# Designing a minibinder for a dinitrogenase iron-molybdenum cofactor biosynthesis domain-containing protein

The target is a dinitrogenase iron-molybdenum cofactor biosynthesis domain-containing protein.

Target sequence: MKLAISSTGKDLNSLVDSRFGRCPYLLVVDTETKDWQAADNVSAQSARGAGVGTAQKVIDLGCSAVVSGNMGPNACRVLQSAGIKIYTGAFGITVAQALKDYNEGRLTELKDVPPGRGCGLGGRWGRGRGRGR

Starting binder sequence: EKVVVITDDDDIYVVIRVDGKTYILWFLRRRRGAERRILRRVRRFLRRVLGRDSRRIRRILRRVRRLLRRVFSQ

Structure prediction before any mutation:
């Protein structure tokens, strides 16, 4: 019952980070108790594999779901292989708002991602070229 | 139990889900000769995690080997 949210800062008033693998913090919320903590994401500074490293952190924190803006194809495959539910497209809102949207069923779970494709808005994540900035 | 091998130009990730836990082993993608090295490290890891469960370890290693052969045969 733990939800990870990619965050630009350490509290619930921080914005959801638009990049899953490069977020400086993961905010972990227990959806039953409402307890939460901020975890530093050291993988955000990695030259390679930041998305997979961030996904490993989500797994290690015991999360069952993740909310973020965009997610690369390797991170998406890792999280799905671990049975972690993925909600992307949370742009321009606070962590608190994303948590509210999750709890109220307003976020759409990303399902059935083919191998080699990424997750997020934009539709061509399998190419992995960074074009959408 | 599940095994997935994820590759890109630079990296190979071996993802193993066993007993409700997920493990990621990360390897640099080499042009040749990496299969045996990866299998040796995966075996060592599985012995640490699964202990004396030799049948399960062999079954998982067989799946990893098959998946890696597809990666390196291309």
């Amino acid at each position: 019952m733990k939800l990870a949210i990619s965050s630009t800062g350490k509290d619930l008033n921080s914005l959801v980070d638009s990049r899953f693998g490069r977020c400086p913090y993961l905010l972990v919320v227990d959806t039953e108790t409402k307890d939460w903590q901020a975890a530093d994401n050291v993988s955000a500074q990695s030259a390679r594999g930041a998305g997979v490293g961030t996904a490993q952190k989500v797994i290690d924190l015991g999360c069952s779901a993740v909310v973020s803006g965009n997610m690369g194809p390797n991170a998406c495959r890792v999280l799905q292989s671990a049975g972690i539910k993925i909600y992307t497209g949370a742009f321009g809102i606070t962590v608190a708002q994303a948590l509210k949207d999750y709890n109220e069923g307003r976020l759409t779970e990303l399902k059935d991602v083919p191998p080699g494709r990424g997750c997020g808005l934009g539709g061509r994540w399998g190419r992995g070229r960074g074009r959408g900035r | 139990e599940k095994v997935v091998v994820i590759t890109d130009d630079d990296d190979i990730y071996v993802v193993i889900r066993v007993d409700g836990k997920t493990y990621i082993l990360w390897f640099l993608r080499r042009r040749r000769g990496a299969e045996r090295r990866i299998l040796r490290r995966v075996r060592r890891f599985l012995r640490r995690v699964l202990g004396r469960d030799s049948r399960r370890i062999r079954r998982i290693l067989r799946r990893v080997r098959r998946l890696l052969r597809r990666v390196f045969s291309q």

All structures and binding outcomes here are computed predictions, not measurements.

## Across the binder's sheet

Q: What happens when the first candidate makes two replacements in the binder's strand 1, V5K and I6L?

A: It ranks worse, so the starting design stays. Binder V5 only grazes the target's R77, while I6 rests against the target's N74, R77 and V78. The candidate has no reliable pose. Lysine may be unwelcome near an arginine, or leucine may fit less well than isoleucine, but the two effects cannot be separated.

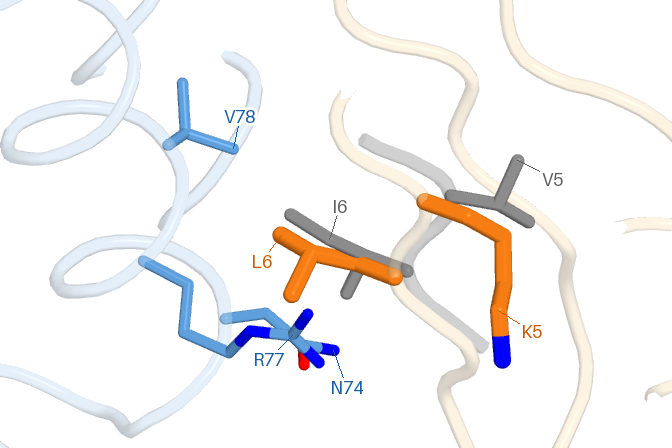
Binder V5K and I6L near the target's N74, R77 and V78, with old side chains gray, new ones orange and target residues blue. Each close-up shows one of several predicted models, with close polar atoms joined by dashes; the text goes by what most predictions agree on, which may be fewer bonds.

Q: How does W26R, in strand 3, compare?

A: It is predicted to bind more tightly and becomes the best design so far. The tryptophan lies against the target's G49, whereas the arginine sits near the target's R48, another positive charge. The pose shifts, binder I6 loses the target's V78, and binder D8 loses its hydrogen bond to the target's N74. These contacts do not explain the gain.

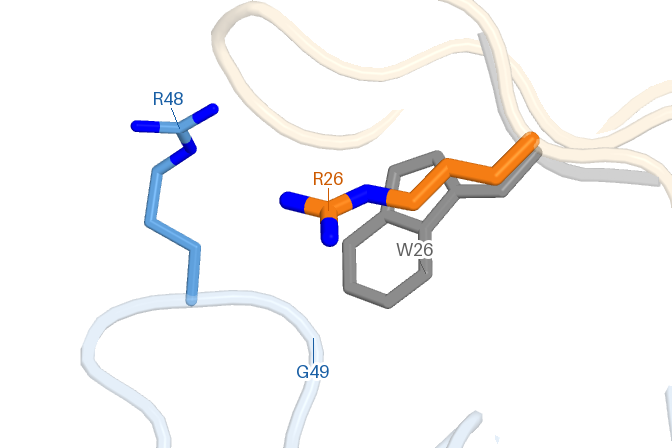
Binder W26R beside the target's R48 and G49.

Q: With R26 carried forward, what does Y13R do in strand 2?

A: Predicted affinity falls sharply, and the replacement is dropped. Binder Y13 covers the target's V52, and with arginine no dependable pose emerges. A flat ring probably suits this nonpolar valine better than a flexible, charged chain does.

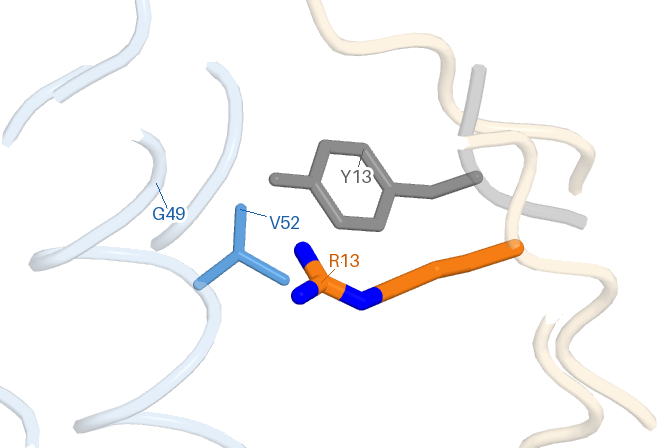
Binder Y13R with the target's G49 and V52.

## Strand 1 and its neighbors

Q: How does the binder respond to V5Y?

A: This candidate ranks far worse and is set aside. The valine has only marginal contact with the target's R77, and the tyrosine version cannot be placed with confidence. The interface offers little explanation, though V5 may help support the binder's own fold.

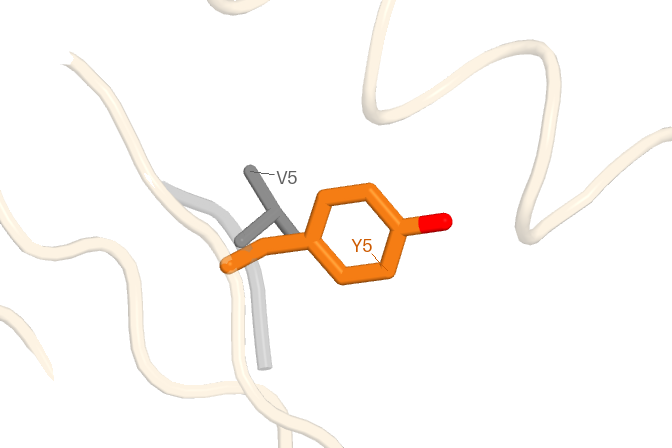
Binder V5Y, with no target residue close enough to be drawn.

Q: What about V4H in strand 1 together with T22M in strand 3?

A: The calculation strongly disfavors the pair, so neither is kept. Binder V4 brushes the target's R77 and S81, and T22 nestles against the target's I59 and A82. The candidate's pose is uncertain. Either larger side chain might crowd the target's helices.

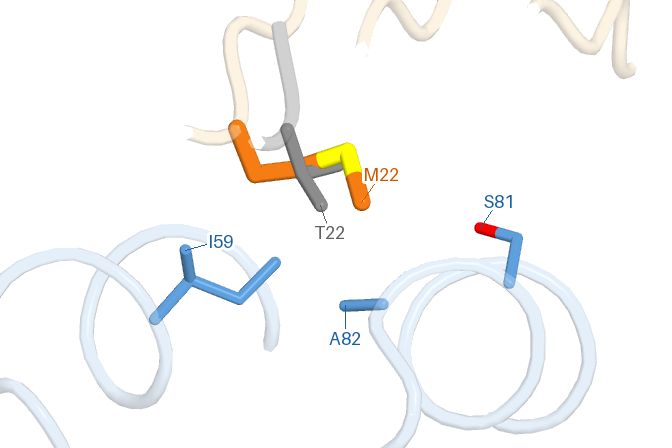
Binder T22M with the target's I59, S81 and A82.

Q: What does V4I do?

A: Predicted affinity rises, making this the best design so far. Where valine barely reaches the target's R77 and S81, isoleucine packs against both, and the pose shifts. Isoleucine keeps the branched shape that suits a strand, and its extra carbon plausibly closes a small gap.

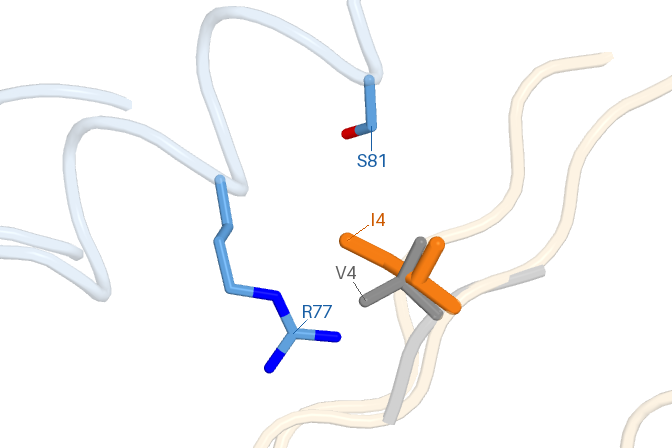
Binder V4I with the target's R77 and S81.

Q: On the design carrying I4 and R26, how do D8T in strand 1 and V15T in strand 2 fare?

A: Together they rank far worse, and both are discarded. Binder D8 now only skims the target's N74, and V15 lightly touches the target's V78 and S81. No trustworthy pose is found. Losing a negative charge or putting a hydroxyl in a nonpolar spot could each be responsible.

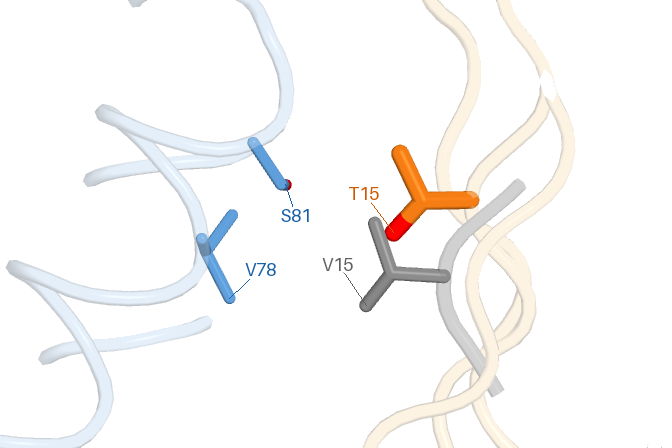
Binder V15T with the target's V78 and S81.

Q: What is the effect of I6M, in strand 1?

A: The candidate is predicted to bind more weakly and is not kept. Methionine retains isoleucine's contacts with the target's N74 and R77 and also reaches V78, while binder T7 gains a backbone hydrogen bond to the target's N74. However, binder I4 no longer packs against the target's S81. That loss, or methionine's flexibility, may outweigh the additions.

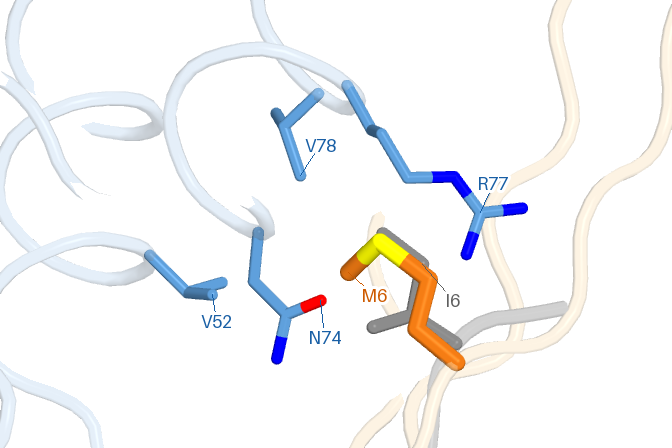
Binder I6M among the target's V52, N74, R77 and V78.

Q: And K2Y, near the beginning of the same strand?

A: It ranks far worse, so lysine stays. Both side chains lie against the target's S81, and tyrosine adds a hydrogen bond to its backbone. Binder R26 also gains one to the backbone of the target's R48. Meanwhile, binder I4 loses the target's R77 and binder T22 loses the target's I59. The new hydrogen bonds seem a poor trade for that packing.

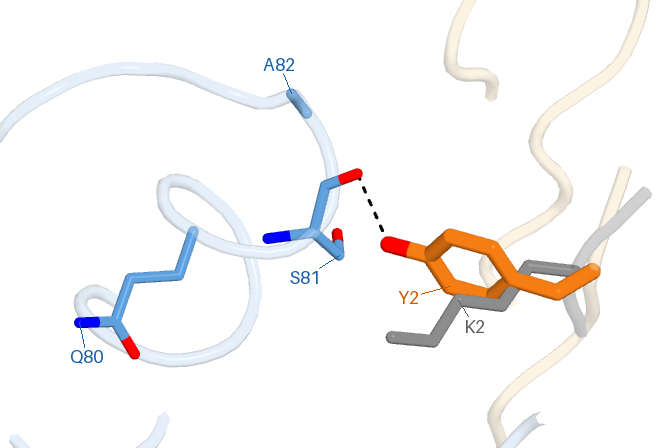
Binder K2Y with the target's Q80, S81 and A82.

Q: What follows from combining I4M with R17F in strand 2?

A: Predicted affinity falls steeply, and the best design so far is unchanged. Binder I4 sits against the target's R77 and S81, while R17 contacts the target's A82 and hydrogen bonds to its backbone. The candidate has no convincing pose. Phenylalanine's side chain cannot make that bond, but methionine may contribute to the decline too.

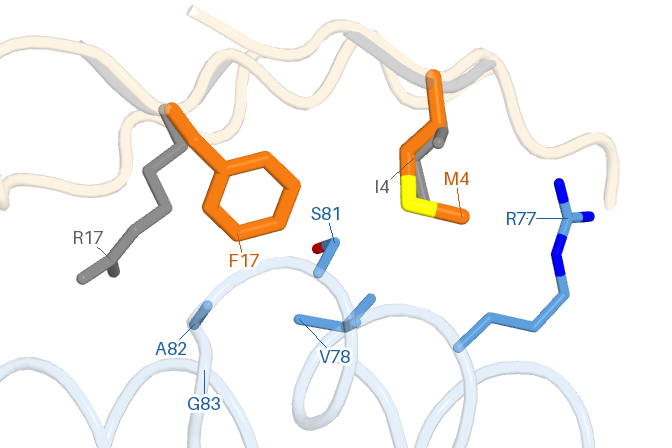
Binder I4M and R17F near the target's R77, V78, S81, A82 and G83.

Q: How does the calculation treat D8W?

A: It strongly disfavors the replacement, which is dropped. Aspartate makes only slight contact with the target's N74, and with tryptophan the binder has no reliable placement. A large ring may not fit here, and it also removes a negative charge from an arginine-rich binder.

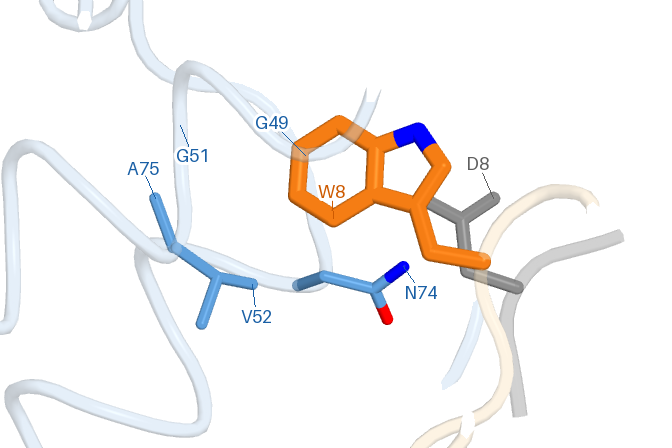
Binder D8W with the target's G49, G51, V52, N74 and A75.

## Strands 2 and 3

Q: What does R26Y do in strand 3?

A: The candidate is predicted to bind much more weakly, so R26 remains. Tyrosine removes the like-charge pairing with the target's R48 and only grazes that residue. Relieving an apparent repulsion ought to help, so the contacts leave this result unexplained. Arginine outranks both aromatic residues seen at this position.

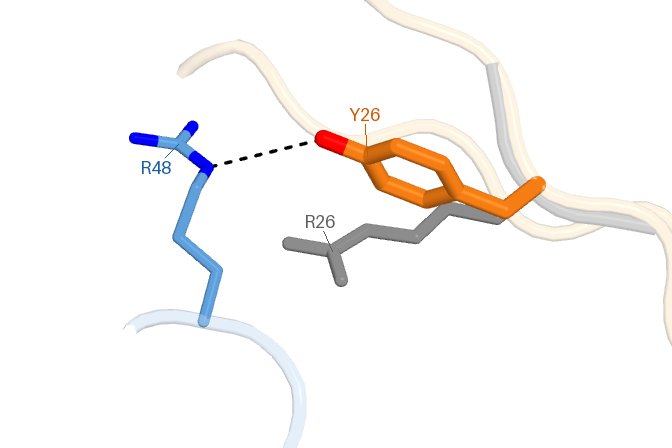
Binder R26Y beside the target's R48.

Q: How does I24D, on the same strand, turn out?

A: It ranks far worse and is not carried forward. Binder I24 fits against the target's V52, Q56 and V78, and the aspartate version has no dependable pose. Burying a charge against two valines would mean stripping away its water with little in return, a likely reason for the drop.

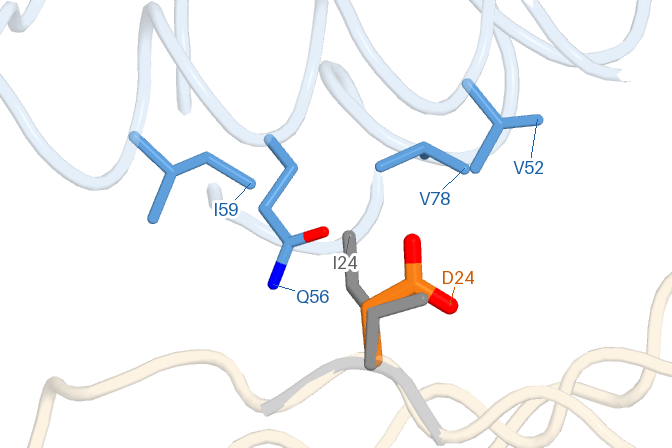
Binder I24D among the target's V52, Q56, I59 and V78.

Q: What happens with V15E in strand 2 plus L28Q in strand 3?

A: Predicted affinity falls a long way, and both are left behind. Binder V15 just reaches the target's V78 and S81, as L28 does the target's R48. The candidate cannot be positioned confidently. Both replacements make nonpolar sites polar, which could disturb the interface or the fold, but neither is tested alone.

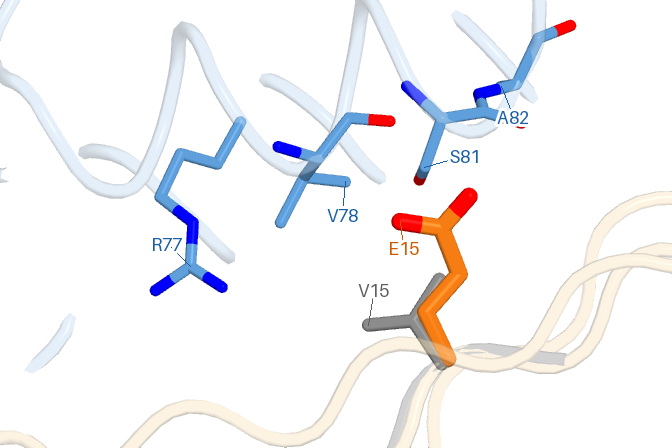
Binder V15E with the target's R77, V78, S81 and A82.

Q: What does R17M change in strand 2?

A: The calculation heavily disfavors it, and arginine is retained. Methionine gives up the packing and backbone hydrogen bond at the target's A82 and settles against S81 instead. The pose shifts, with binder I4 losing the target's S81 and binder I24 losing the target's V78. This suggests that R17 helps hold the sheet in position.

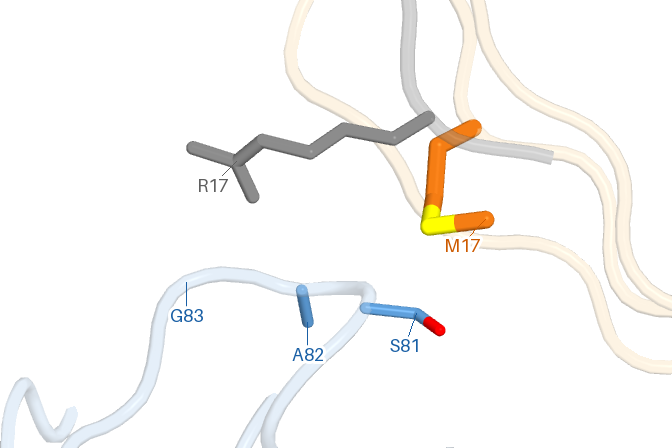
Binder R17M with the target's S81, A82 and G83.

## Strand 1 and the adjoining loop

Q: How does V5Y fare now that the binder carries I4?

A: It again ranks far worse, and valine stays. V5 still barely meets the target's R77, and tyrosine again yields no reliable pose. Side chains alternate faces along a strand, so with I4 and I6 facing the target, V5 probably points into the binder, where a ring may not fit.

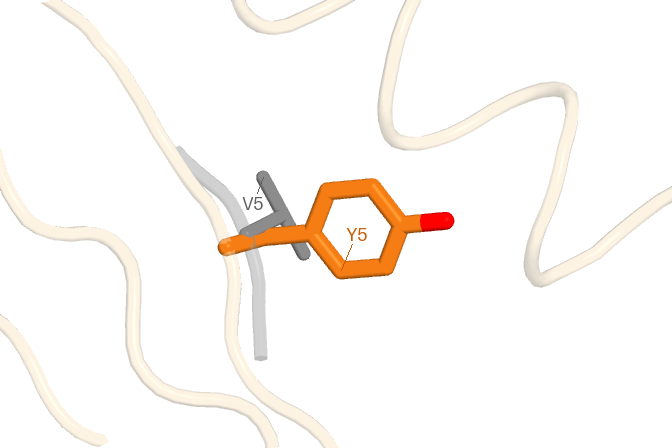
Binder V5Y, with no target residue near enough to appear.

Q: What about I6R, one position along?

A: Much weaker binding is predicted, so I6 is kept. Isoleucine lies against the target's N74 and R77, while arginine leaves the pose uncertain. Added bulk and a positive charge beside the target's R77 are plausible causes. None of the replacements tried here improves on isoleucine, although leucine appears only in a pair.

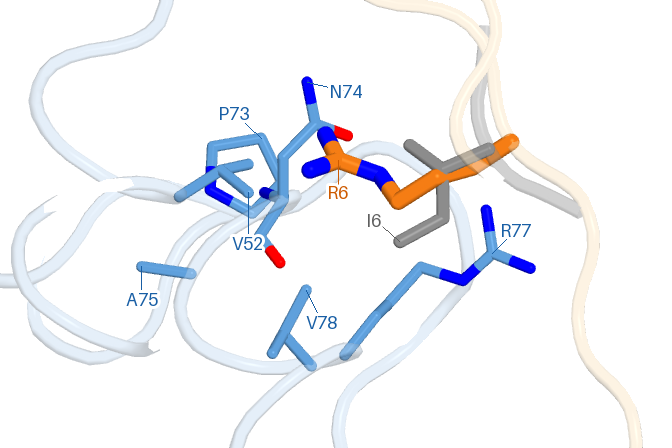
Binder I6R among the target's V52, P73, N74, A75, R77 and V78.

Q: What comes of D8E together with D10Q in the adjoining loop?

A: The pair is favored by the calculation and gives the best design so far. Aspartate at position 8 scarcely reaches the target's N74, but the longer glutamate forms a hydrogen bond to it. Binder D10 has no steady target contact at this stage, and Q10 brushes the target's R48. The restored bond is a plausible explanation, but neither replacement can be credited alone.

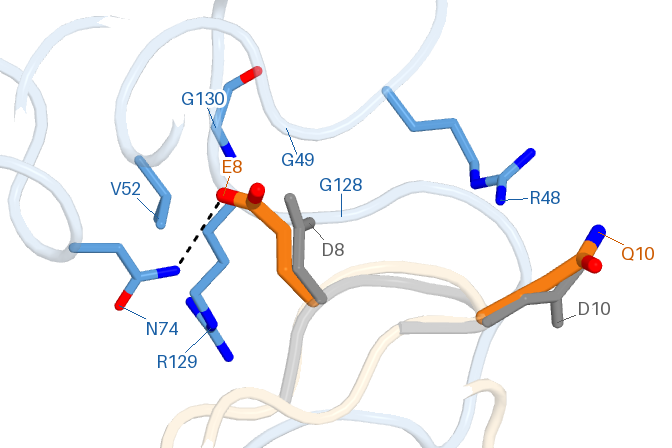
Binder D8E and D10Q near the target's R48, G49, V52 and N74.

Q: With E8 and Q10 in place, what does I4V do?

A: Predicted affinity falls, so isoleucine stays. Its packing against the target's R77 and S81 fades to a light touch with valine. This mirrors the earlier V4I result and supports the idea that the extra carbon matters.

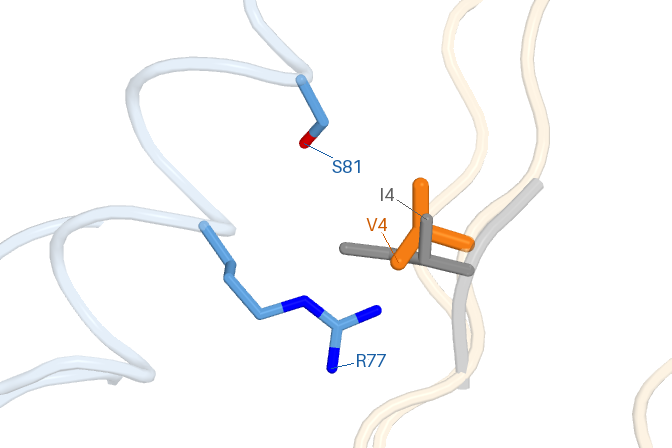
Binder I4V with the target's R77 and S81.

## The whole interface

The best design overall carries V4I, D8E, D10Q and W26R. It ranks far better than the starting design, and its interface is predicted with confidence.

Final binder sequence: EKVIVITEDQDIYVVIRVDGKTYILRFLRRRRGAERRILRRVRRFLRRVLGRDSRRIRRILRRVRRLLRRVFSQ

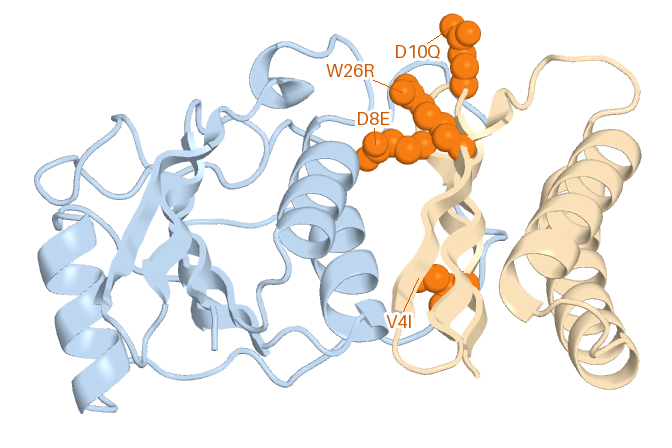
The final complex, with the target pale blue, the binder pale orange and side chains that differ from the start shown as orange spheres.

The predictions favor a sheet with compact, branched side chains against the target's helices. Binder I4 covers the target's R77 and S81, I6 meets N74 and R77, and I24 rests on Q56 and V78. Around them, the binder's Y13 ring covers the target's V52, its T22 contacts I59 and A82, and its K2 lies against S81.

Among polar contacts, the calculation favors binder R17, which hydrogen bonds to the backbone of the target's A82, and binder E8, which reaches the target's N74 and is tested only alongside Q10. Binder D11 forms a salt bridge with the target's R48 but is never varied. Arginine is preferred at binder position 26, for reasons the contacts do not reveal.

The predictions argue against the charges tried at binder positions 6, 13 and 24, large rings at 2, 5, 8 and 26, methionine at 6 or 17, and a shorter side chain at 4. They also disfavor the candidates that gain new contacts while loosening the packing of binder I4.